Researcher: What is the target, and where does the binder sit?

Modeller: It is a multi-ubiquitin domain-containing protein from an unclassified Rhizobium. The site spans several strands and an adjoining helix, which an 86-residue minibinder meets mainly through its second helix. Nothing here is measured: structures and binding effects alike are computed predictions.

Researcher: The target sequence is MTETGTANEHGNEKEQAMTRHLENADGQGQILIGERLSPVAYQVSVEEIDGRYQASVSLHAPRDWLLKQGFKSRATLILANGDRTDVGHDGPVDIGDNVSVILSGAPQSFDDQASLVEKFPELKLGEA

The starting binder, our first parent, is SREAERLYREFYENYFLRLIDILENGGVSRDEAEDIYFLFHSSFFVYVDKIKDEDPEILRRLKGLYRFFREFFRERYPGFFLEDLQ

Predicted complex (target, then binder):
């Protein structure tokens, strides 16, 4: 992003994206692949977009572990609050040389901070 | 980044594989040892993503994570703690 801002014509910034990254947090939950339930650490990334919040979950899993469990493209992540959400990898999990594969959930939108923290109590946004 | 992957692979070969051996020598089944390895793996990348510059401190934090797992499992698997980890 070597961008460069000729600020004069666009003002000084903070302009474009109505997106603002607010927080990353980590949680511990369980992932279900096939019939096997395994403990896992995951991350929650929160953005504020157009005055609302969007949260995404992701986790790293060993490629060989996924293949051994029969992973195809999706698994169920059980969040720290007990809720279940789908996570997956776009495309096949190749046999290439990467040792780690990122599984991600679809972004979830929230109208306010209270509902966001109810879903992801590991966030500290409400801490003051 | 590529430095994080290189550090992970180096740490995998020198420390993660040893963790699996230590767990199995302590009586943990292979399936349980692999679950512990998976949890360690996922937790490791949480640390790597938090430590942006991939600075030399990553190894020290990974050693701290290893000690945390050792203590966490001490009470669940009493035979896991082994004198041999010294």
């Amino acid at each position: 992003m070597t961008e460069t801002g000729t600020a004069n014509e666009h003002g000084n910034e903070k302009e474009q994206a109505m997106t603002r990254h607010l927080e990353n947090a980590d949680g511990q939950g369980q992932i279900l692949i096939g019939e096997r339930l395994s403990p896992v650490a995951y991350q929650v990334s929160v953005e504020e977009i157009d005055g609302r919040y969007q949260a995404s979950v992701s986790l790293h899993a060993p490629r060989d572990w996924l293949l051994k469990q029969g992973f195809k493209s999706r698994a169920t992540l059980i969040l720290a609050n007990g809720d279940r959400t789908d996570v997956g990898h776009d495309g096949p999990v190749d046999i290439g040389d990467n040792v780690s594969v990122i599984l991600s959930g679809a972004p979830q939108s929230f109208d306010d901070q209270a509902s966001l923290v109810e879903k992801f109590p590991e966030l500290k946004l409400g801490e003051a | 980044s590529r430095e994080a992957e290189r550090l992970y692979r180096e740490f995998y070969e020198n420390y993660f594989l040893r963790l699996i051996d230590i767990l199995e020598n302590g009586g943990v089944s292979r399936d349980e040892a692999e679950d512990i390895y998976f949890l360690f793996h996922s937790s490791f990348f949480v640390y790597v993503d938090k430590i942006k510059d991939e600075d030399p401190e990553i190894l020290r934090r990974l050693k701290g994570l290893y000690r945390f797992f050792r203590e966490f499992f001490r009470e669940r698997y009493p035979g896991f703690f082994l004198e041999d980890l010294q």

True or false: Y8->R with H41->P would cost the binder some binding.

Modeller: True, binding is predicted to fall. Y8, in helix 1, rests on target V99. H41, in helix 2, lies against target H60, A61 and P62 and hydrogen-bonds to target S100. The candidate has no reliable placement. Proline may disrupt the helix, though either swap could be responsible.

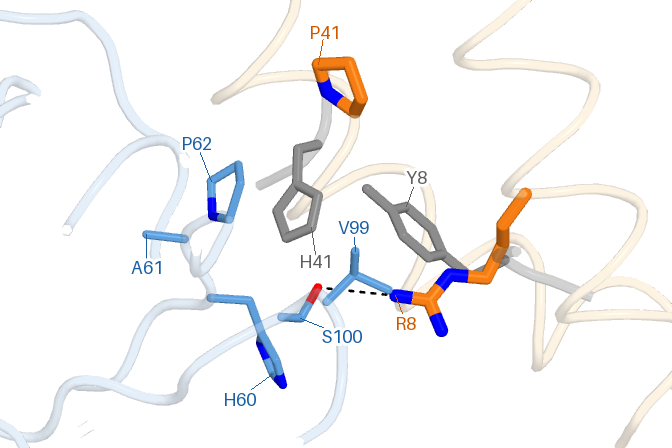
H41->P and Y8->R near target H60, P62, V99 and S100, with old side chains gray, new ones orange and target residues blue. Throughout, dashed lines are the polar contacts of just the one model drawn; the text goes by what most predictions agree on, which may be fewer bonds.

Researcher: Could you help me understand how F38->Y affects recognition?

Modeller: Predicted recognition suffers. F38, in helix 2, occupies a largely hydrophobic patch including target I31, V40, P62 and W65. With tyrosine, no convincing complex emerges, perhaps because the added hydroxyl is crowded or costly to bury.

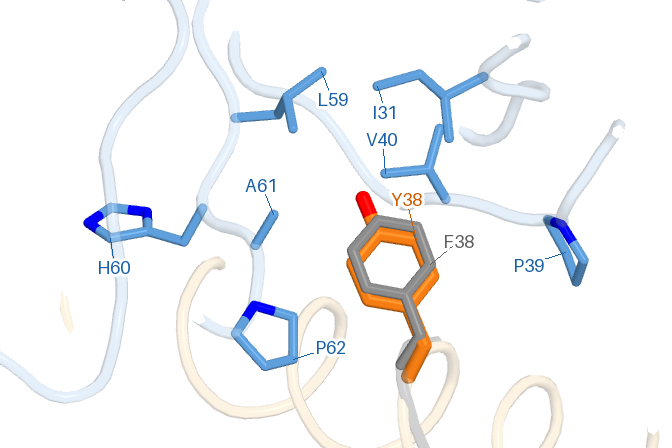
F38->Y among target I31, V40, A61 and P62.

Researcher: What's the verdict on E34->D with F45->M?

Modeller: Neutral, with modelled binding about unchanged, so the parent stays. In helix 2, the shorter D34 keeps the salt bridge to target K68 and adds a backbone hydrogen bond with target W65. Methionine covers target H60 and S100, as phenylalanine does.

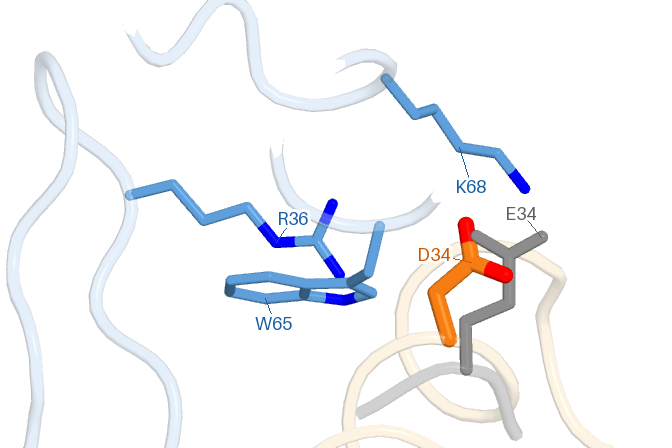
E34->D near target R36, W65 and K68.

Researcher: Would H41->S be considered an affinity-maturing change?

Modeller: No, it erodes predicted affinity, leaving the binder's position uncertain. Serine is probably too short to replace the ring's packing on target H60, A61 and P62 or its hydrogen bond to target S100.

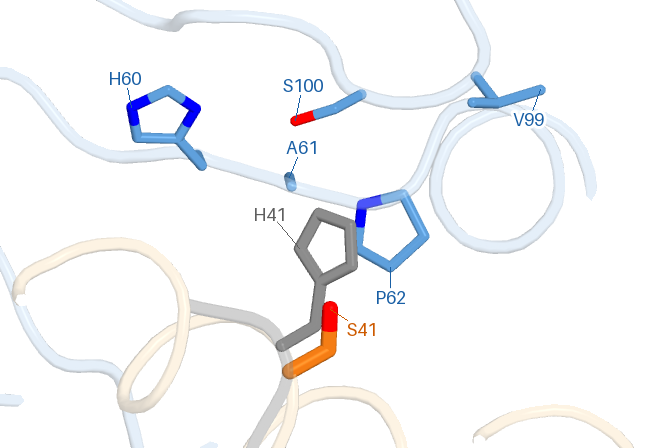
H41->S near target H60, A61, P62 and S100.

Researcher: True or false: F38->Y with H41->K would weaken binding.

Modeller: True, a loss is predicted, again without a dependable pose. Tyrosine is already unfavourable alone, so we cannot tell what replacing the histidine ring with a flexible, charged lysine does.

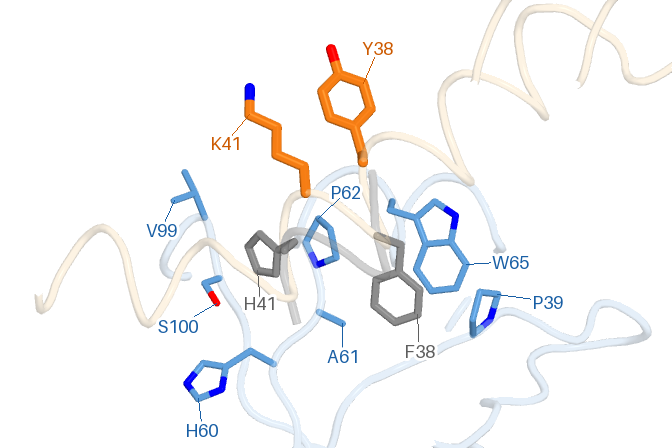
F38->Y and H41->K near target H60, P62, W65 and S100.

Researcher: I wonder what S42->V with F45->L does to recognition.

Modeller: Recognition is expected to suffer. S42, in helix 2, hydrogen-bonds to the backbone of target A41, which valine's side chain cannot do. Leucine also replaces the ring against target H60. The candidate cannot be placed reliably, and the blame cannot be divided.

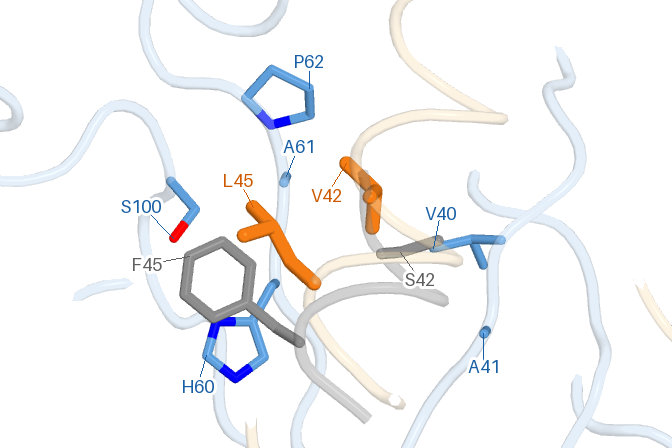
S42->V and F45->L near target A41, H60 and S100.

Researcher: What's the verdict on R30->E with V46->L?

Modeller: Favourable: predicted binding improves, and this becomes the parent. Early in helix 2, R30 has no stable partner, whereas E30 pairs with the positive target K68. Further along, the longer leucine shifts packing from target D26 and Q43 to target A41 and Y42. Binder Y8 leaves target V99. Either swap could supply the gain.

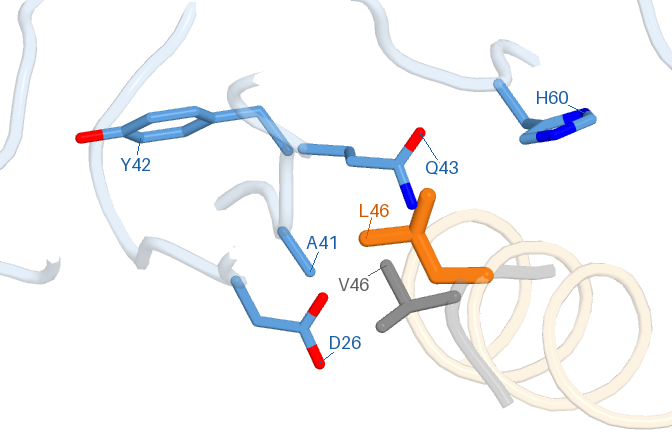
V46->L near target D26, A41, Y42 and Q43.

Researcher: Would S43->K mature affinity?

Modeller: Yes, predicted affinity rises greatly, and the swap is carried forward. Serine, in helix 2, only grazes target A41, while lysine's long chain lies against it. Binder F38 gains target L59, and binder L46 gains target D26 and Q43, although some other contacts go. The benefit may reflect a resettling of the helix.

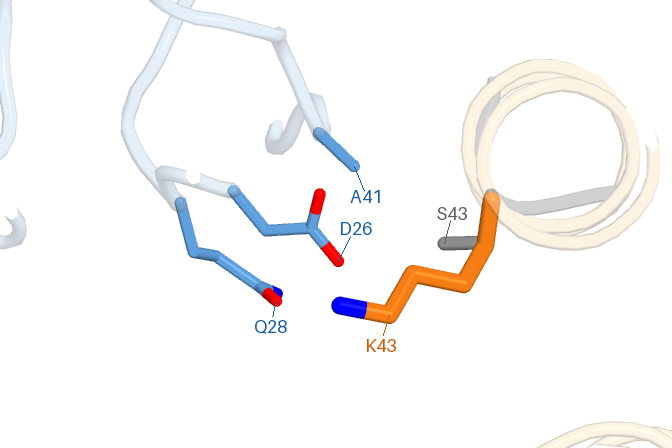
S43->K near target D26, Q28 and A41.

Researcher: True or false: L39->M with S42->V would cost some binding.

Modeller: True, and the predicted loss is large. Position 39, in helix 2, trades target V40 for P39. Valine still touches target A41 but lacks the hydrogen bond to its backbone, and binder L46 loses much of its packing. That bond is a plausible cause, though not isolated.

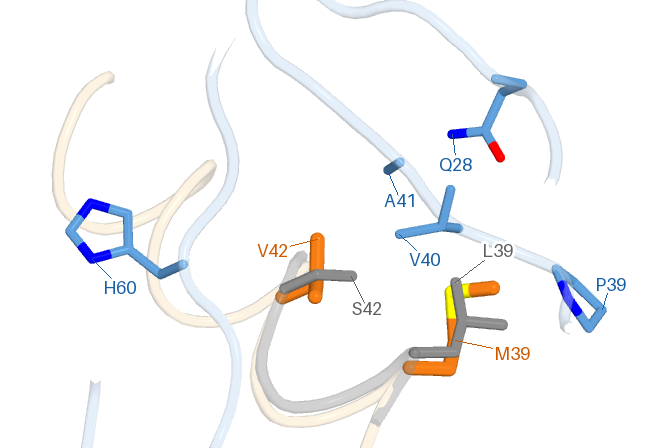
S42->V and L39->M near target P39, V40 and A41.

Researcher: How does S42->M with F80->Y affect recognition?

Modeller: Modelled recognition suffers badly. Methionine leans on target V40 and A41 but forfeits the same hydrogen bond. In the binder's terminal loop, Y80 keeps contact with target W65 and loses target D64, which may also matter.

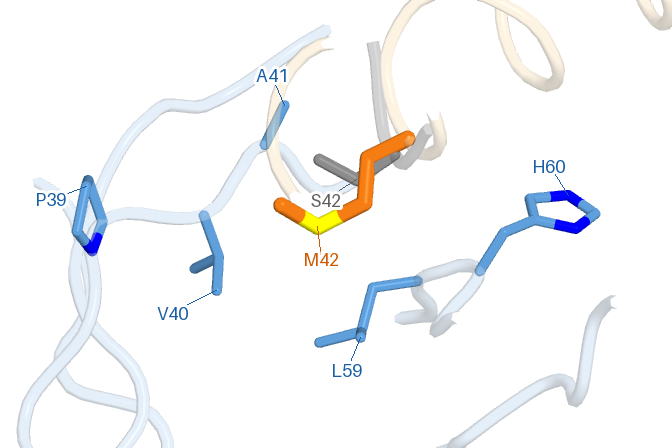
S42->M near target V40, A41 and H60.

Researcher: What's the verdict on L82->A?

Modeller: Neutral. Predicted binding is similar, and the parent stays. Alanine gives up this loop residue's packing on target D64, L67 and I95 but keeps the backbone hydrogen bond with D64. The leucine side chain seems dispensable.

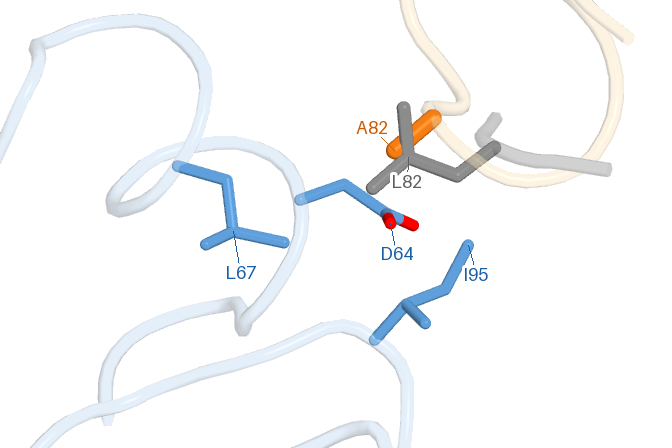
L82->A near target D64, L67 and I95.

Researcher: Would K43->S with F68->S count as affinity-maturing?

Modeller: No, computed affinity drops sharply. Serine again hardly reaches target A41, and binder F38 loses target L59, consistent with undoing the earlier gain. Position 68, in helix 3, has no lasting target contact either way, but losing its ring might destabilise the binder's fold.

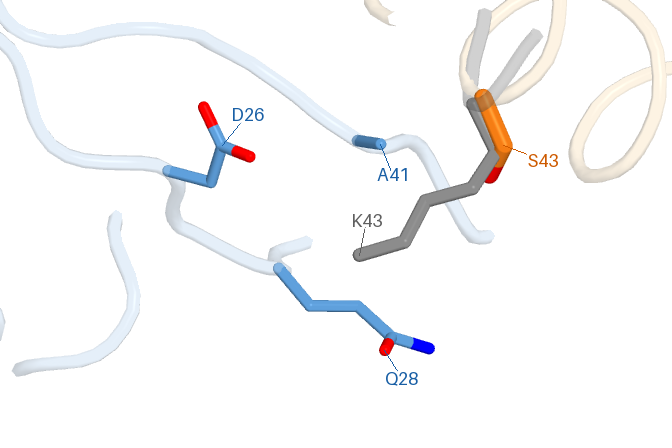
K43->S near target D26, Q28 and A41.

Researcher: True or false: K43->R with F80->N would sacrifice binding.

Modeller: False; binding is predicted to hold, and the parent is unchanged. Arginine keeps the packing on target A41, adding a salt bridge to target D26 and a hydrogen bond to target Q28. Asparagine loses the ring's contacts with target D64 and W65. These effects may cancel, or both may be small.

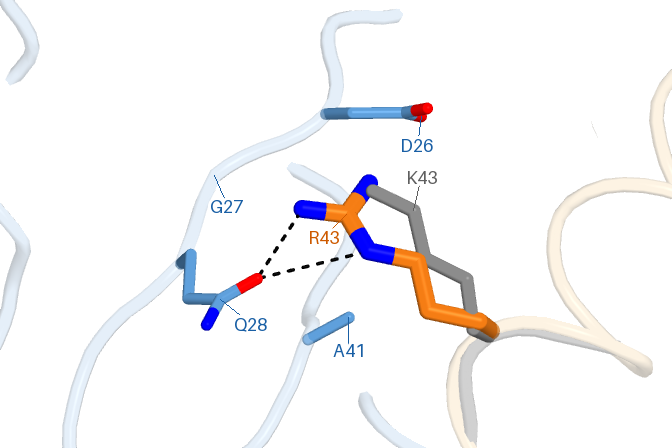
K43->R near target D26, Q28 and A41.

Researcher: Can you explain the effect of E34->D with F45->Y on recognition?

Modeller: Predicted recognition improves, making this the parent. D34 keeps the salt bridge to target K68, Y45 still covers target H60 and S100, and binder F38 picks up target S38. Such similar contacts do not really explain the gain or show which swap earns it.

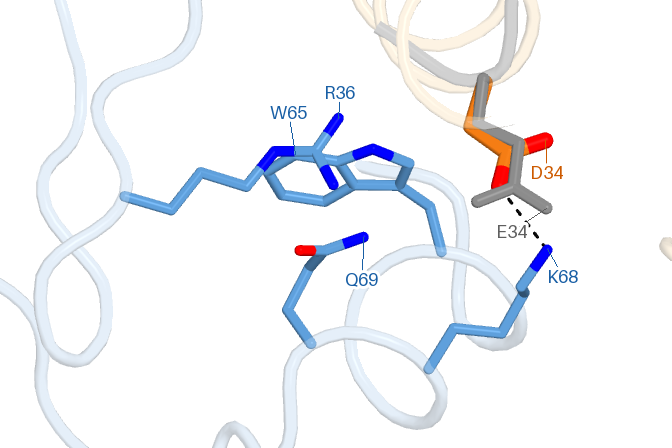
E34->D near target R36, W65, K68 and Q69.

Researcher: What's the verdict on Y45->V?

Modeller: Neutral in the prediction, so tyrosine stays. Valine keeps target H60 but loses target S100, and binder D31 loses its backbone hydrogen bond with target R36. An aromatic ring appears optional here.

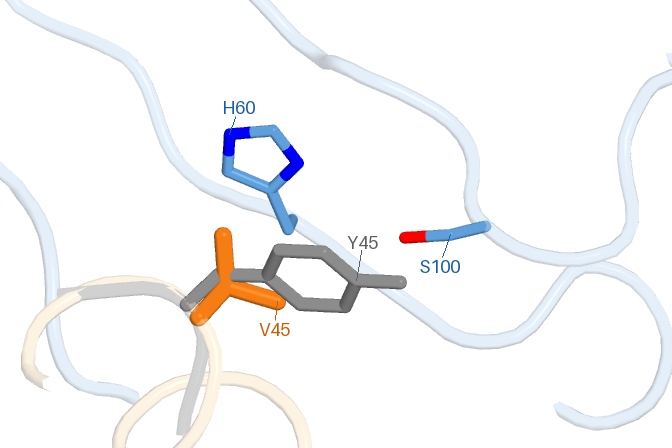
Y45->V near target H60 and S100.

Researcher: Would F38->A with E75->D be affinity-maturing?

Modeller: No, predicted affinity stays about flat, and neither is kept. Alanine retains only target P62 and W65 from the ring's broad patch, while position 75, in helix 3, makes no stable target contact. The contacts do not explain this tolerance, but it suggests that tyrosine's trouble at 38 comes from what it adds.

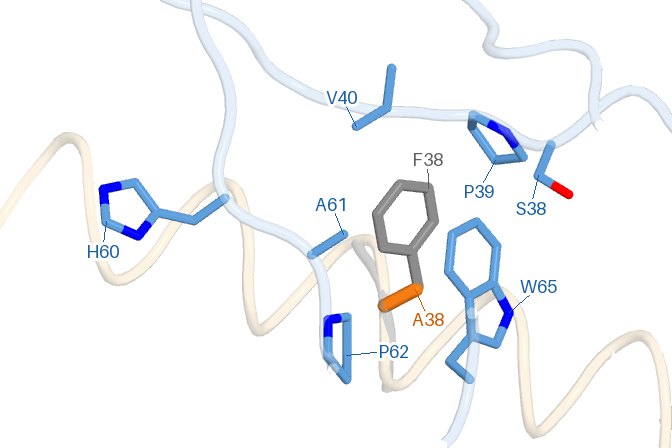
F38->A near target S38, V40, P62 and W65.

Researcher: True or false: D35->Y with K43->R would reduce binding.

Modeller: True, modelled binding declines. In helix 2, D35 forms a salt bridge with target R36 and a hydrogen bond with target S38. Tyrosine loses both, despite packing more widely and hydrogen-bonding to R36, and binder D31 sheds contacts with that arginine. K43 only brushes the target in this parent, while R43 again engages target D26 and Q28. As R43 is tolerated in an earlier pairing, the lost charge at 35 is the likelier cause.

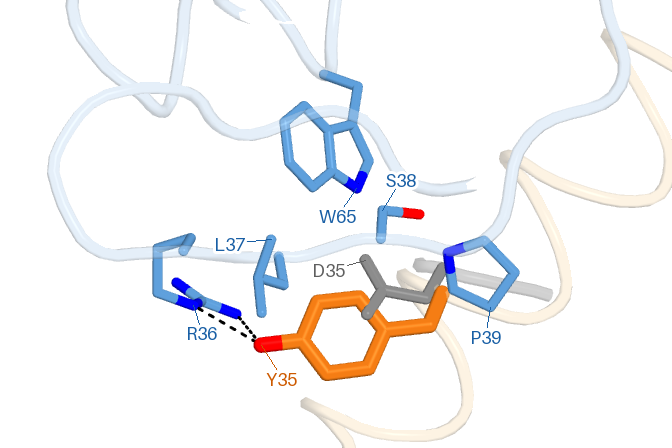
D35->Y near target R36, S38, P39 and W65.

Researcher: Which design comes out best?

Modeller: The one carrying R30->E, E34->D, S43->K, F45->Y and V46->L. It is predicted to bind far better than the start, with a confidently modelled interface. Its sequence is SREAERLYREFYENYFLRLIDILENGGVSEDEADDIYFLFHSKFYLYVDKIKDEDPEILRRLKGLYRFFREFFRERYPGFFLEDLQ

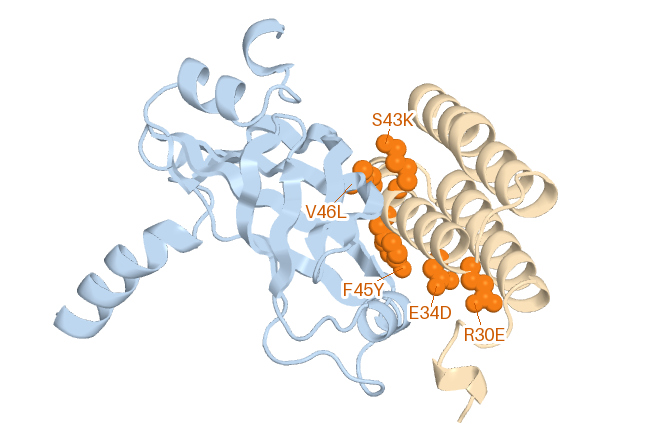
The final complex, with the target pale blue, the binder pale orange and side chains that differ from the start as orange spheres.

Researcher: So what does this target want from a binder?

Modeller: The predictions favour a helix with acidic residues at binder positions 31 and 35 facing target R36, and at 34 facing target K68. In its middle, they favour histidine at 41 against target P62 and S100, and serine at 42 bonding to the backbone of target A41. Beyond that, they favour a long, positive side chain at 43, the clearest single gain, and leucine at 46 lying on the target's strands, with binder K50 paired to target D26.

Positions 38, 45 and 82 touch the target but tolerate smaller nonpolar side chains. The predictions argue against tyrosine at 38 and serine at 41 or 43. Replacing binder S42 or D35 also looks costly, though that evidence, like the case for L46, comes only from paired swaps.